Designing a minibinder for a PadR-family regulator

How can one small protein satisfy a surface that is acidic in one place, basic in another and aromatic in between? That is the problem posed by this site on the N-terminal domain of a PadR transcription regulator from Actinomycetes. All structures and binding effects described here are computed, and none is measured.

Target sequence: MDTPLREPTFLILTALAAQPMHGYGLIGEVAALSDNRVSLRPGTLYGALDRLVDAGLVEVDREEVVDGRLRRYYRLSPGGETTLRTETERLRRNVEAATTRLSKRPRAALPTTPRTAGGLA

Starting binder, 93 residues: SKEEIEKSQKRKADLFKEMLYYILDQSDPDDSDDAKDLAEVFGGKLAKRKGYSDEVQKYLKEKPFKALKAKKEGKPFDPDEVGKIVLEKLKAQ

Computed backbone of the complex, before any changes:
Amino acid sequence: MDTPLREPTFLILTALAAQPMHGYGLIGEVAALSDNRVSLRPGTLYGALDRLVDAGLVEVDREEVVDGRLRRYYRLSPGGETTLRTETERLRRNVEAATTRLSKRPRAALPTTPRTAGGLA
Amino acid sequence: SKEEIEKSQKRKADLFKEMLYYILDQSDPDDSDDAKDLAEVFGGKLAKRKGYSDEVQKYLKEKPFKALKAKKEGKPFDPDEVGKIVLEKLKAQ
């Protein structure tokens, strides 16, 4: 799969790389991993999980009864692990390329006073 | 295969049921955004992708709001029963 993952999908796979989880847990973990930049609503999480299972990247790990309710836990599949590792390497290379180029930039002597704010109002 | 189709149908019904439980357990009863999202993803996007009948689409679009309303009013709502009905409707297609 050569297409980059969307961030919510990347975070779901990342969450599942640590341990199998159920839907409530995934919503919370994705928010935590992204420092609250990604807050998945139930429908959006649902759609992503369903598509990920259809694509073979996620699979059902187990079911258990908790407080009289059936809970379904999801896990990262071998294909999901491969996809996540590939995407991680792509991101690592991009970060390295950007870091290298940023480190070579001259320190700009930018004014510390807000000239445009003070002079153009 | 028939077995993969049935497994996929069961999963979709179970996911819908699980997220109805989420609405009952976690959603703010005065904020319909979770219900709107679930209805749109299942009753809209998924239903269109899978070619579900208008009857199934309507059922999937209505139930998240019924769950939220029941929560707001303190009335019973049974996601297990909804899940069973969803599965039966998917199988009947």
């Amino acid at each position: 799969m050569d297409t980059p993952l969307r961030e919510p999908t990347f975070l779901i796979l990342t969450a599942l790389a640590a341990q199998p989880m159920h839907g409530y847990g995934l919503i919370g973990e994705v928010a935590a991993l992204s420092d609250n930049r990604v807050s998945l609503r139930p429908g959006t999480l649902y759609g992503a999980l369903d598509r990920l299972v259809d694509a073979g990247l996620v699979e059902v790990d187990r079911e258990e009864v908790v407080d009289g309710r059936l809970r379904r836990y999801y896990r990262l599949s071998p294909g999901g692990e491969t996809t996540l590792r590939t995407e991680t390497e792509r991101l690592r290379r991009n970060v390295e390329a950007a870091t290298t180029r940023l480190s070579k930039r001259p320190r700009a002597a930018l004014p510390t006073t807000p000239r445009t704010a003070g002079g153009l109002a | 295969s028939k077995e993969e189709i049935e497994k996929s149908q069961k999963r979709k019904a179970d996911l819908f049921k699980e997220m109805l439980y989420y609405i009952l357990d976690q959603s703010d009863p005065d904020d319909s955004d979770d219900a709107k999202d679930l209805a749109e993803v299942f009753g809209g996007k998924l239903a269109k992708r899978k070619g579900y009948s208008d009857e199934v689409q309507k059922y999937l679009k209505e139930k998240p709001f019924k769950a939220l309303k029941a929560k707001k009013e303190g009335k019973p709502f049974d996601p297990d029963e909804v899940g069973k009905i969803v599965l039966e409707k998917l199988k009947a297609q």

The target offers acidic D50 and D54, basic R41, R69 and R72, the rings of Y24 and Y46, and a helical stretch through P42, G43 and T44. The binder faces them with its first two helices. Each design applies one or more swaps to the current lead, initially the starting binder.

1. True or false: does D37→G weaken binding? Prediction: true, and drastically. In helix 2, binder D37 rests against target R41, G43 and T44, hydrogen bonding to the G43 and T44 backbone and the T44 side chain. With glycine, the complex cannot be modelled reliably. The carboxylate probably acts as an anchor, which glycine cannot replace.

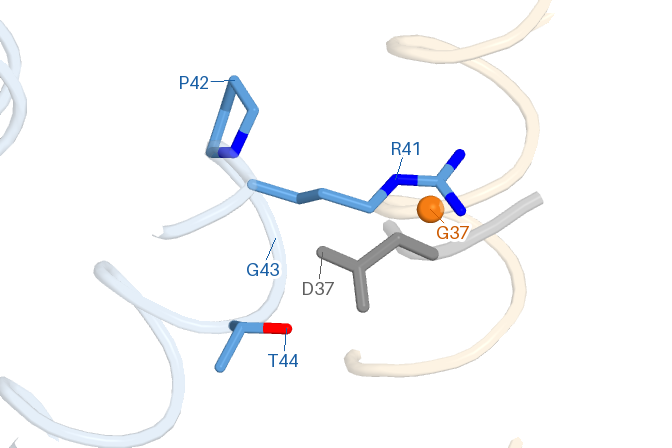
D37→G near target R41, G43 and T44, with the old side chain gray, the new residue orange and target residues blue. Throughout, dashed lines are the polar contacts of just the one model drawn; a bond that most other predictions lack is treated as absent in the text.

2. What is the impact of D25→E/K45→D on binding strength? Prediction: it increases. In helix 1, binder E25 keeps the salt bridge to target R69 but gives up the hydrogen bond and packing that D25 had with target Y24. Binder position 45, in helix 2, has no lasting target contact either way. These contacts do not explain the gain, and neither swap can claim it alone. Both carry forward in the new lead.

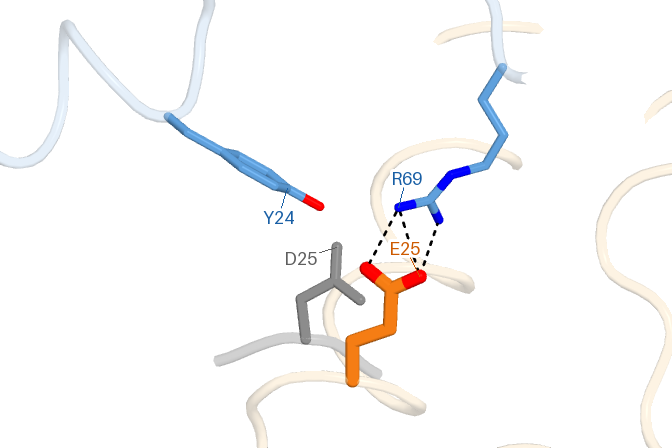
D25→E beside target Y24 and R69.

3. I need a binder at least as good as the current lead. Does R11→K clear that bar? Prediction: no, it falls far short. From helix 1, binder R11 pairs with target D50 and D54 and leans on V53. Lysine keeps only D50, and binder D14 loses its packing against target R72. Arginine's longer reach and broad charged head may suit these acids better.

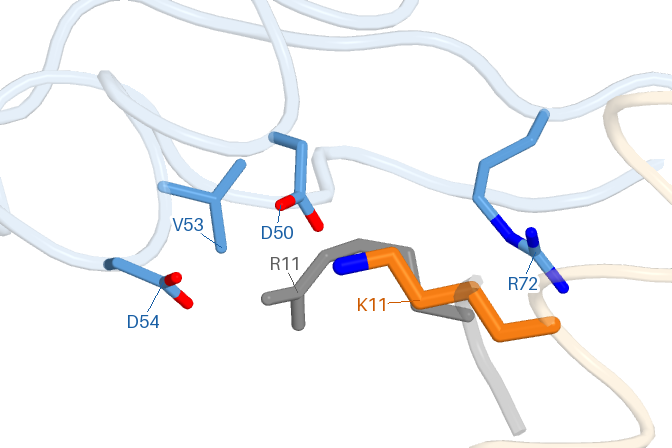
R11→K with target D50, V53, D54 and R72.

4. If we make Y22→M/F42→Y, does binding suffer? Prediction: yes, severely. In helix 1, binder M22 touches target Y24 and P42 just as the tyrosine does. Binder position 42, in helix 2, makes no persistent contact before or after. The contacts leave the drop unexplained, and either swap could be responsible.

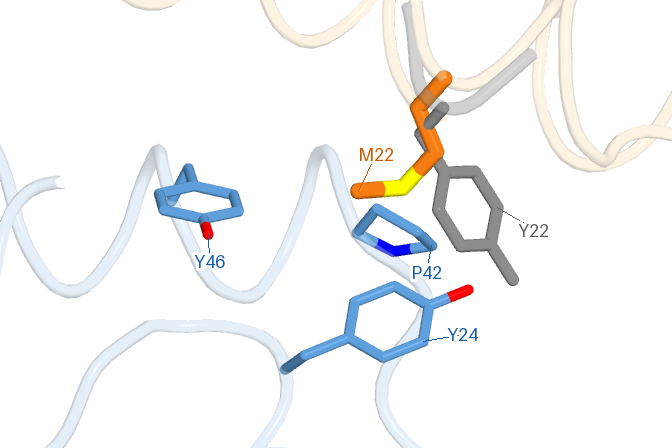
Y22→M with target Y24, P42 and Y46.

5. Which binds more strongly, Y22→I or the current lead? Prediction: the lead. Binder I22 still meets target Y24 but no longer reaches P42. With methionine also unsuccessful, albeit in a pair, we might infer that a flat aromatic ring fits best against the target's tyrosine and proline.

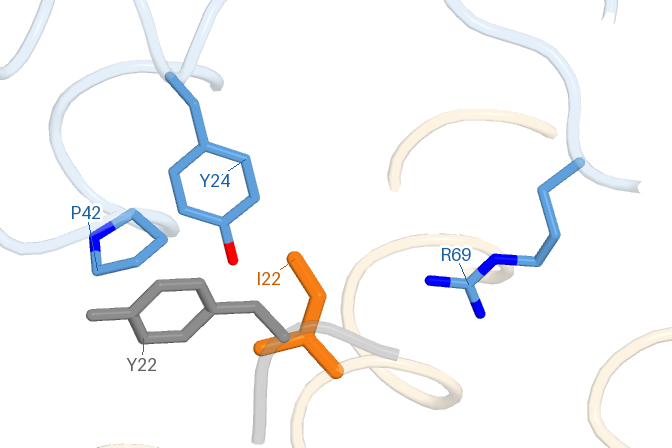
Y22→I with target Y24, P42 and R69.

6. Does L15→M undermine what the current lead does well? Prediction: no, it builds on it and binds better. In helix 1, binder L15 lies against target Y46, D50 and Y74. Methionine keeps these and adds L49, while binder E18 gains a hydrogen bond with target Y24. A longer hydrophobic side chain plausibly fills this patch more fully. M15 joins E25 and D45 in the new lead.

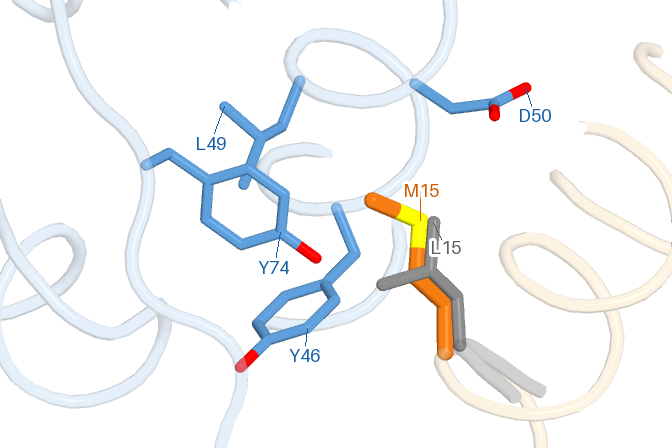
L15→M among target Y46, L49, D50 and Y74.

7. True or false: does K10→P/R49→K weaken binding? Prediction: true, it becomes weaker. In helix 1, binder K10 sits near the like-charged target R72, which proline only grazes. In helix 2, binder R49 pairs with target D50 and lies along R51, whereas lysine holds neither. Any relief from repulsion may be outweighed by the lost salt bridge or by proline straining the helix.

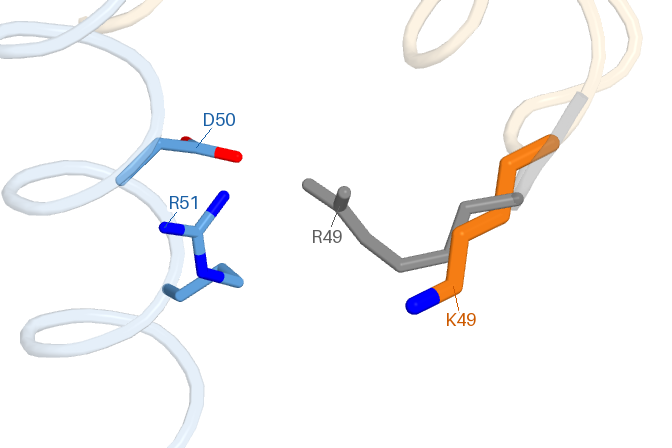
R49→K near target D50 and R51.

8. How does Y21→S affect binding strength? Prediction: it decreases. In helix 1, binder Y21 lies against target R69, and serine substitutes a hydrogen bond. A broad ring alongside arginine is apparently worth more here than a small polar contact.

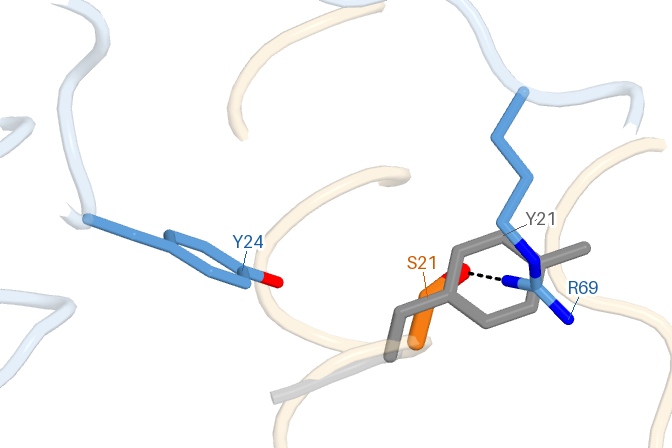
Y21→S with target Y24 and R69.

9. Is F42→M at least as good as the current lead? Prediction: no, it falls short. Binder F42 only brushes target G43 and G47, while methionine settles against Y46. However, binder E18 loses its hydrogen bond to that same tyrosine, and binder M15 loses target D50. The new contact may come at the expense of others nearby.

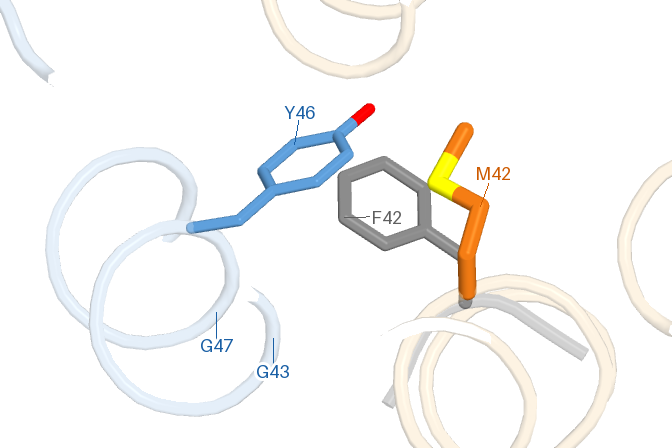
F42→M near target G43, Y46 and G47.

10. Would binding suffer with D34→F? Prediction: yes, badly. In helix 2, binder D34 forms a salt bridge with target R41. The phenylalanine variant yields no trustworthy bound arrangement. The likely cause is that a bulky, neutral ring cannot answer the arginine's charge.

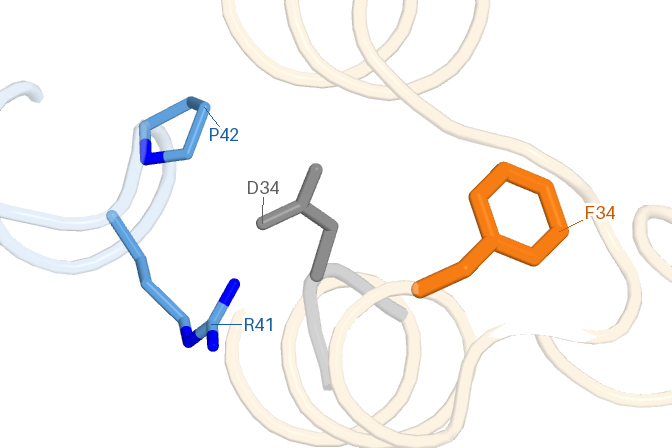
D34→F, laid onto the earlier design's pose, near target R41 and P42.

11. How does D14→K rank against the current lead? Prediction: the lead binds far more strongly. In helix 1, binder D14 touches target R72 and forms a salt bridge with it. Lysine finds a new partner in target E63 but remains against R72. Putting positive charge beside that arginine probably costs more than the new pairing returns.

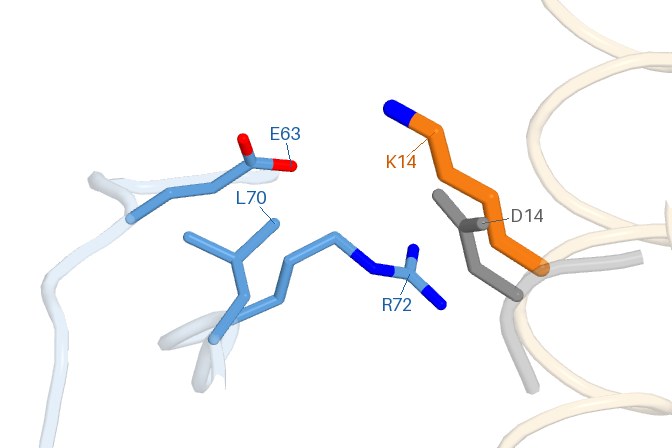
D14→K with target E63, L70 and R72.

12. Does R11→E/K50→A undermine the current lead? Prediction: yes, heavily. Binder E11 leaves target D50, V53 and D54 for R72. In helix 2, binder K50 has a salt bridge to target D54 that alanine cannot make, and binder K12 loses D54 as well. Together, the swaps strip positive charge from opposite an acidic patch, a likely reason for the decline.

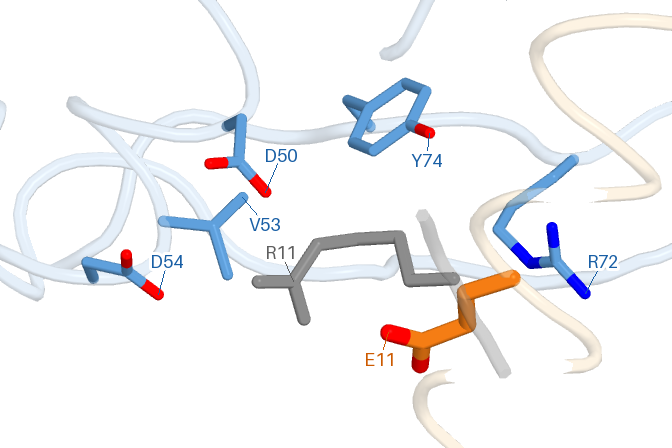
R11→E with target D50, V53, D54 and R72.

13. True or false: does R11→K weaken binding now that the lead carries M15? Prediction: true, and again by a wide margin. This time binder K11 holds neither target acid and merely skims R72, while binder E18 loses its contacts with target Y46. As in design 3, keeping the charge seems insufficient without arginine's shape.

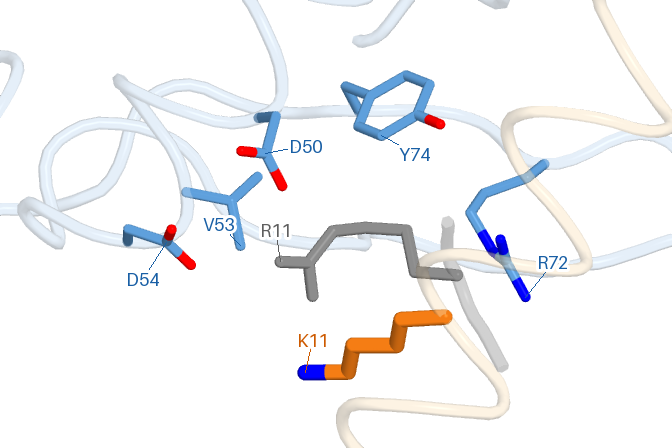
R11→K with target D50, D54, R72 and Y74.

14. What does E18→D/M19→K do to binding strength? Prediction: it falls sharply. In helix 1, binder E18 hydrogen bonds with target Y24 and Y46, and binder M19 nestles among Y24, P42 and Y46. The variant has no dependable docked structure. A shortened acid, a charge forced into a hydrophobic patch, or both could be to blame.

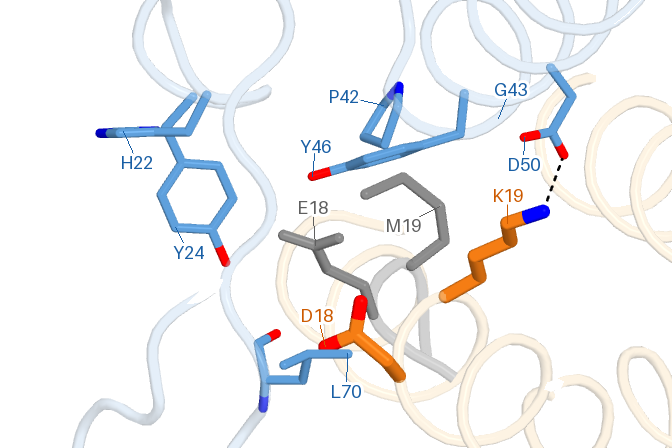
E18→D/M19→K with target Y24, P42 and Y46.

15. Does M15→F meet the standard of the current lead? Prediction: yes, it roughly matches it. Binder F15 keeps target Y46 and trades L49, D50 and Y74 for L45. Binder R11 also shifts from target D50, V53 and D54 to V60 and R72. The ring may make up for those losses, and the result cautions us that R11's salt bridges are not indispensable in every setting. The lead keeps M15.

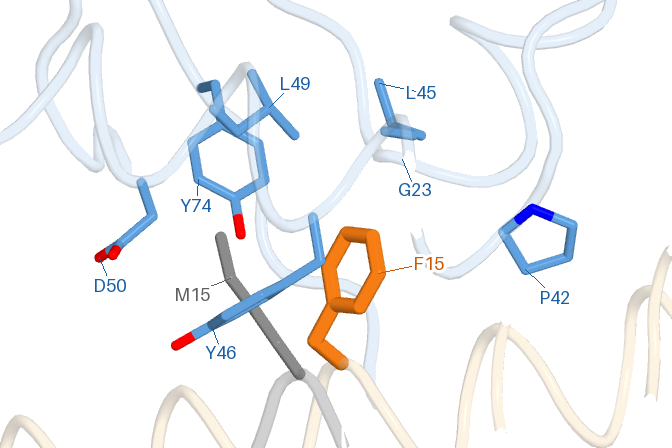
M15→F among target L45, Y46, L49, D50 and Y74.

16. If we make R11→K/K12→F, does binding suffer? Prediction: yes, greatly. Binder R11 and its helix 1 neighbor K12 both pair with target D50 and D54. Afterward, K11 lies against target R72 and F12 finds no stable partner. Since R11→K is already very costly alone, we cannot tell how much F12 adds.

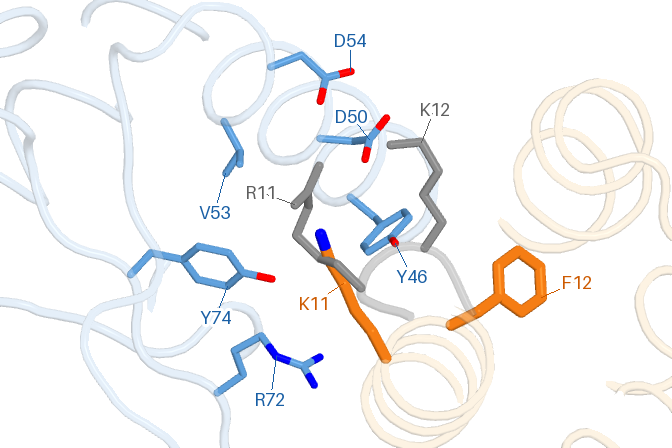
R11→K/K12→F with target Y46, D50, D54 and R72.

17. Which is the stronger binder, D37→F or the current lead? Prediction: the lead, by far. As with glycine, no convincing complex emerges. Neither replacement can reproduce binder D37's hydrogen bonds to target G43 and T44, which suggests that the position needs the aspartate's chemistry and that bulk is no substitute.

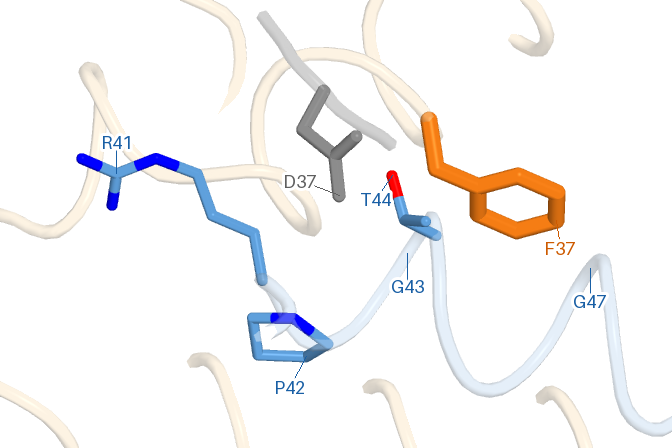
D37→F, laid onto the earlier design's pose, near target R41, G43 and T44.

18. Does S8→N/L38→F erode the current lead's binding? Prediction: yes, substantially. Before and after, binder position 8 in helix 1 scarcely meets target D54, and binder position 38 in helix 2 scarcely meets target G43. These contacts explain little. Elsewhere, binder K12 loses its target D54 salt bridge, so the larger side chains may disturb the fit indirectly.

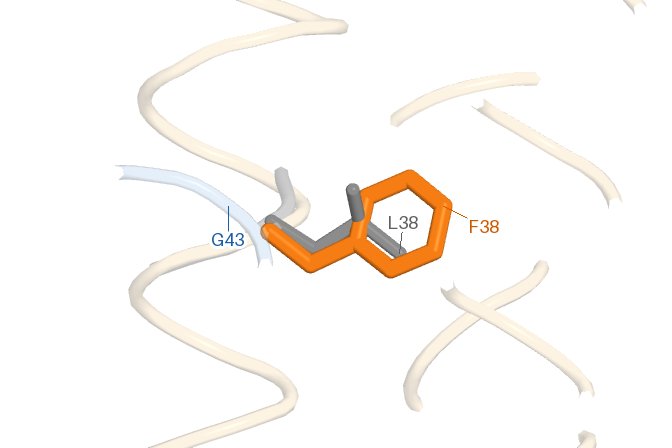
L38→F near target G43.

19. True or false: does E18→D/Y21→M weaken binding? Prediction: true, it becomes much weaker. Binder D18 still touches target Y46 but lacks E18's hydrogen bonds to Y46 and Y24. Binder M21 stays against target R69 and gains a backbone hydrogen bond with Y24, while binder E25 loses its R69 salt bridge. Aspartate may be too short, as design 14 also hints, but neither design tests it alone.

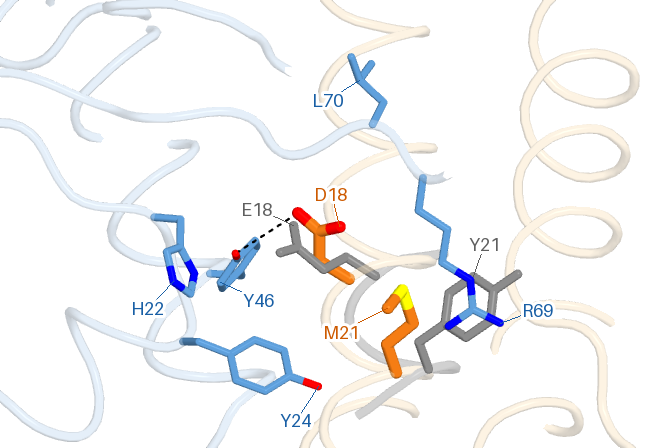
E18→D/Y21→M with target Y24, Y46 and R69.

The best overall is design 6, carrying L15→M/D25→E/K45→D. It has a confidently modelled interface and is predicted to bind far better than the starting binder.

Final sequence: SKEEIEKSQKRKADMFKEMLYYILEQSDPDDSDDAKDLAEVFGGDLAKRKGYSDEVQKYLKEKPFKALKAKKEGKPFDPDEVGKIVLEKLKAQ

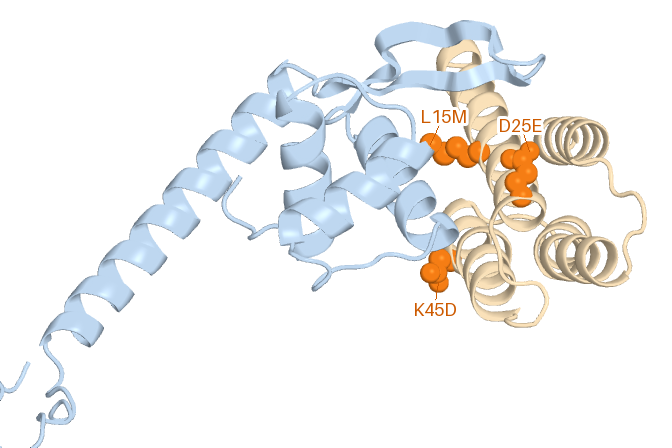
The whole final complex, with the target pale blue, the binder pale orange and side chains that differ from the start as orange spheres.

So what does this target want? The predictions favor a hydrophobic center flanked by matched charges. On binder helix 1, that means methionine or phenylalanine at 15 against target Y46, and tyrosines at 21 and 22 against target R69 and Y24/P42. Binder E18 and M19 also appear worth keeping, though they are only changed in paired swaps.

Around that center, the predictions favor binder D37 for hydrogen bonding to target G43 and T44, D34 opposite target R41, and D14 opposite target R72. Binder E25, facing target R69, is favored together with D45. Target D50 and D54 call for arginine at binder position 11, with binder K12, R49 and K50 as probable support.

The predictions disfavor removing or reversing these charges, treating lysine as equivalent to R11, and replacing the interface tyrosines with smaller side chains. They also warn against assuming that lightly contacting positions, such as binder F42, are free to change.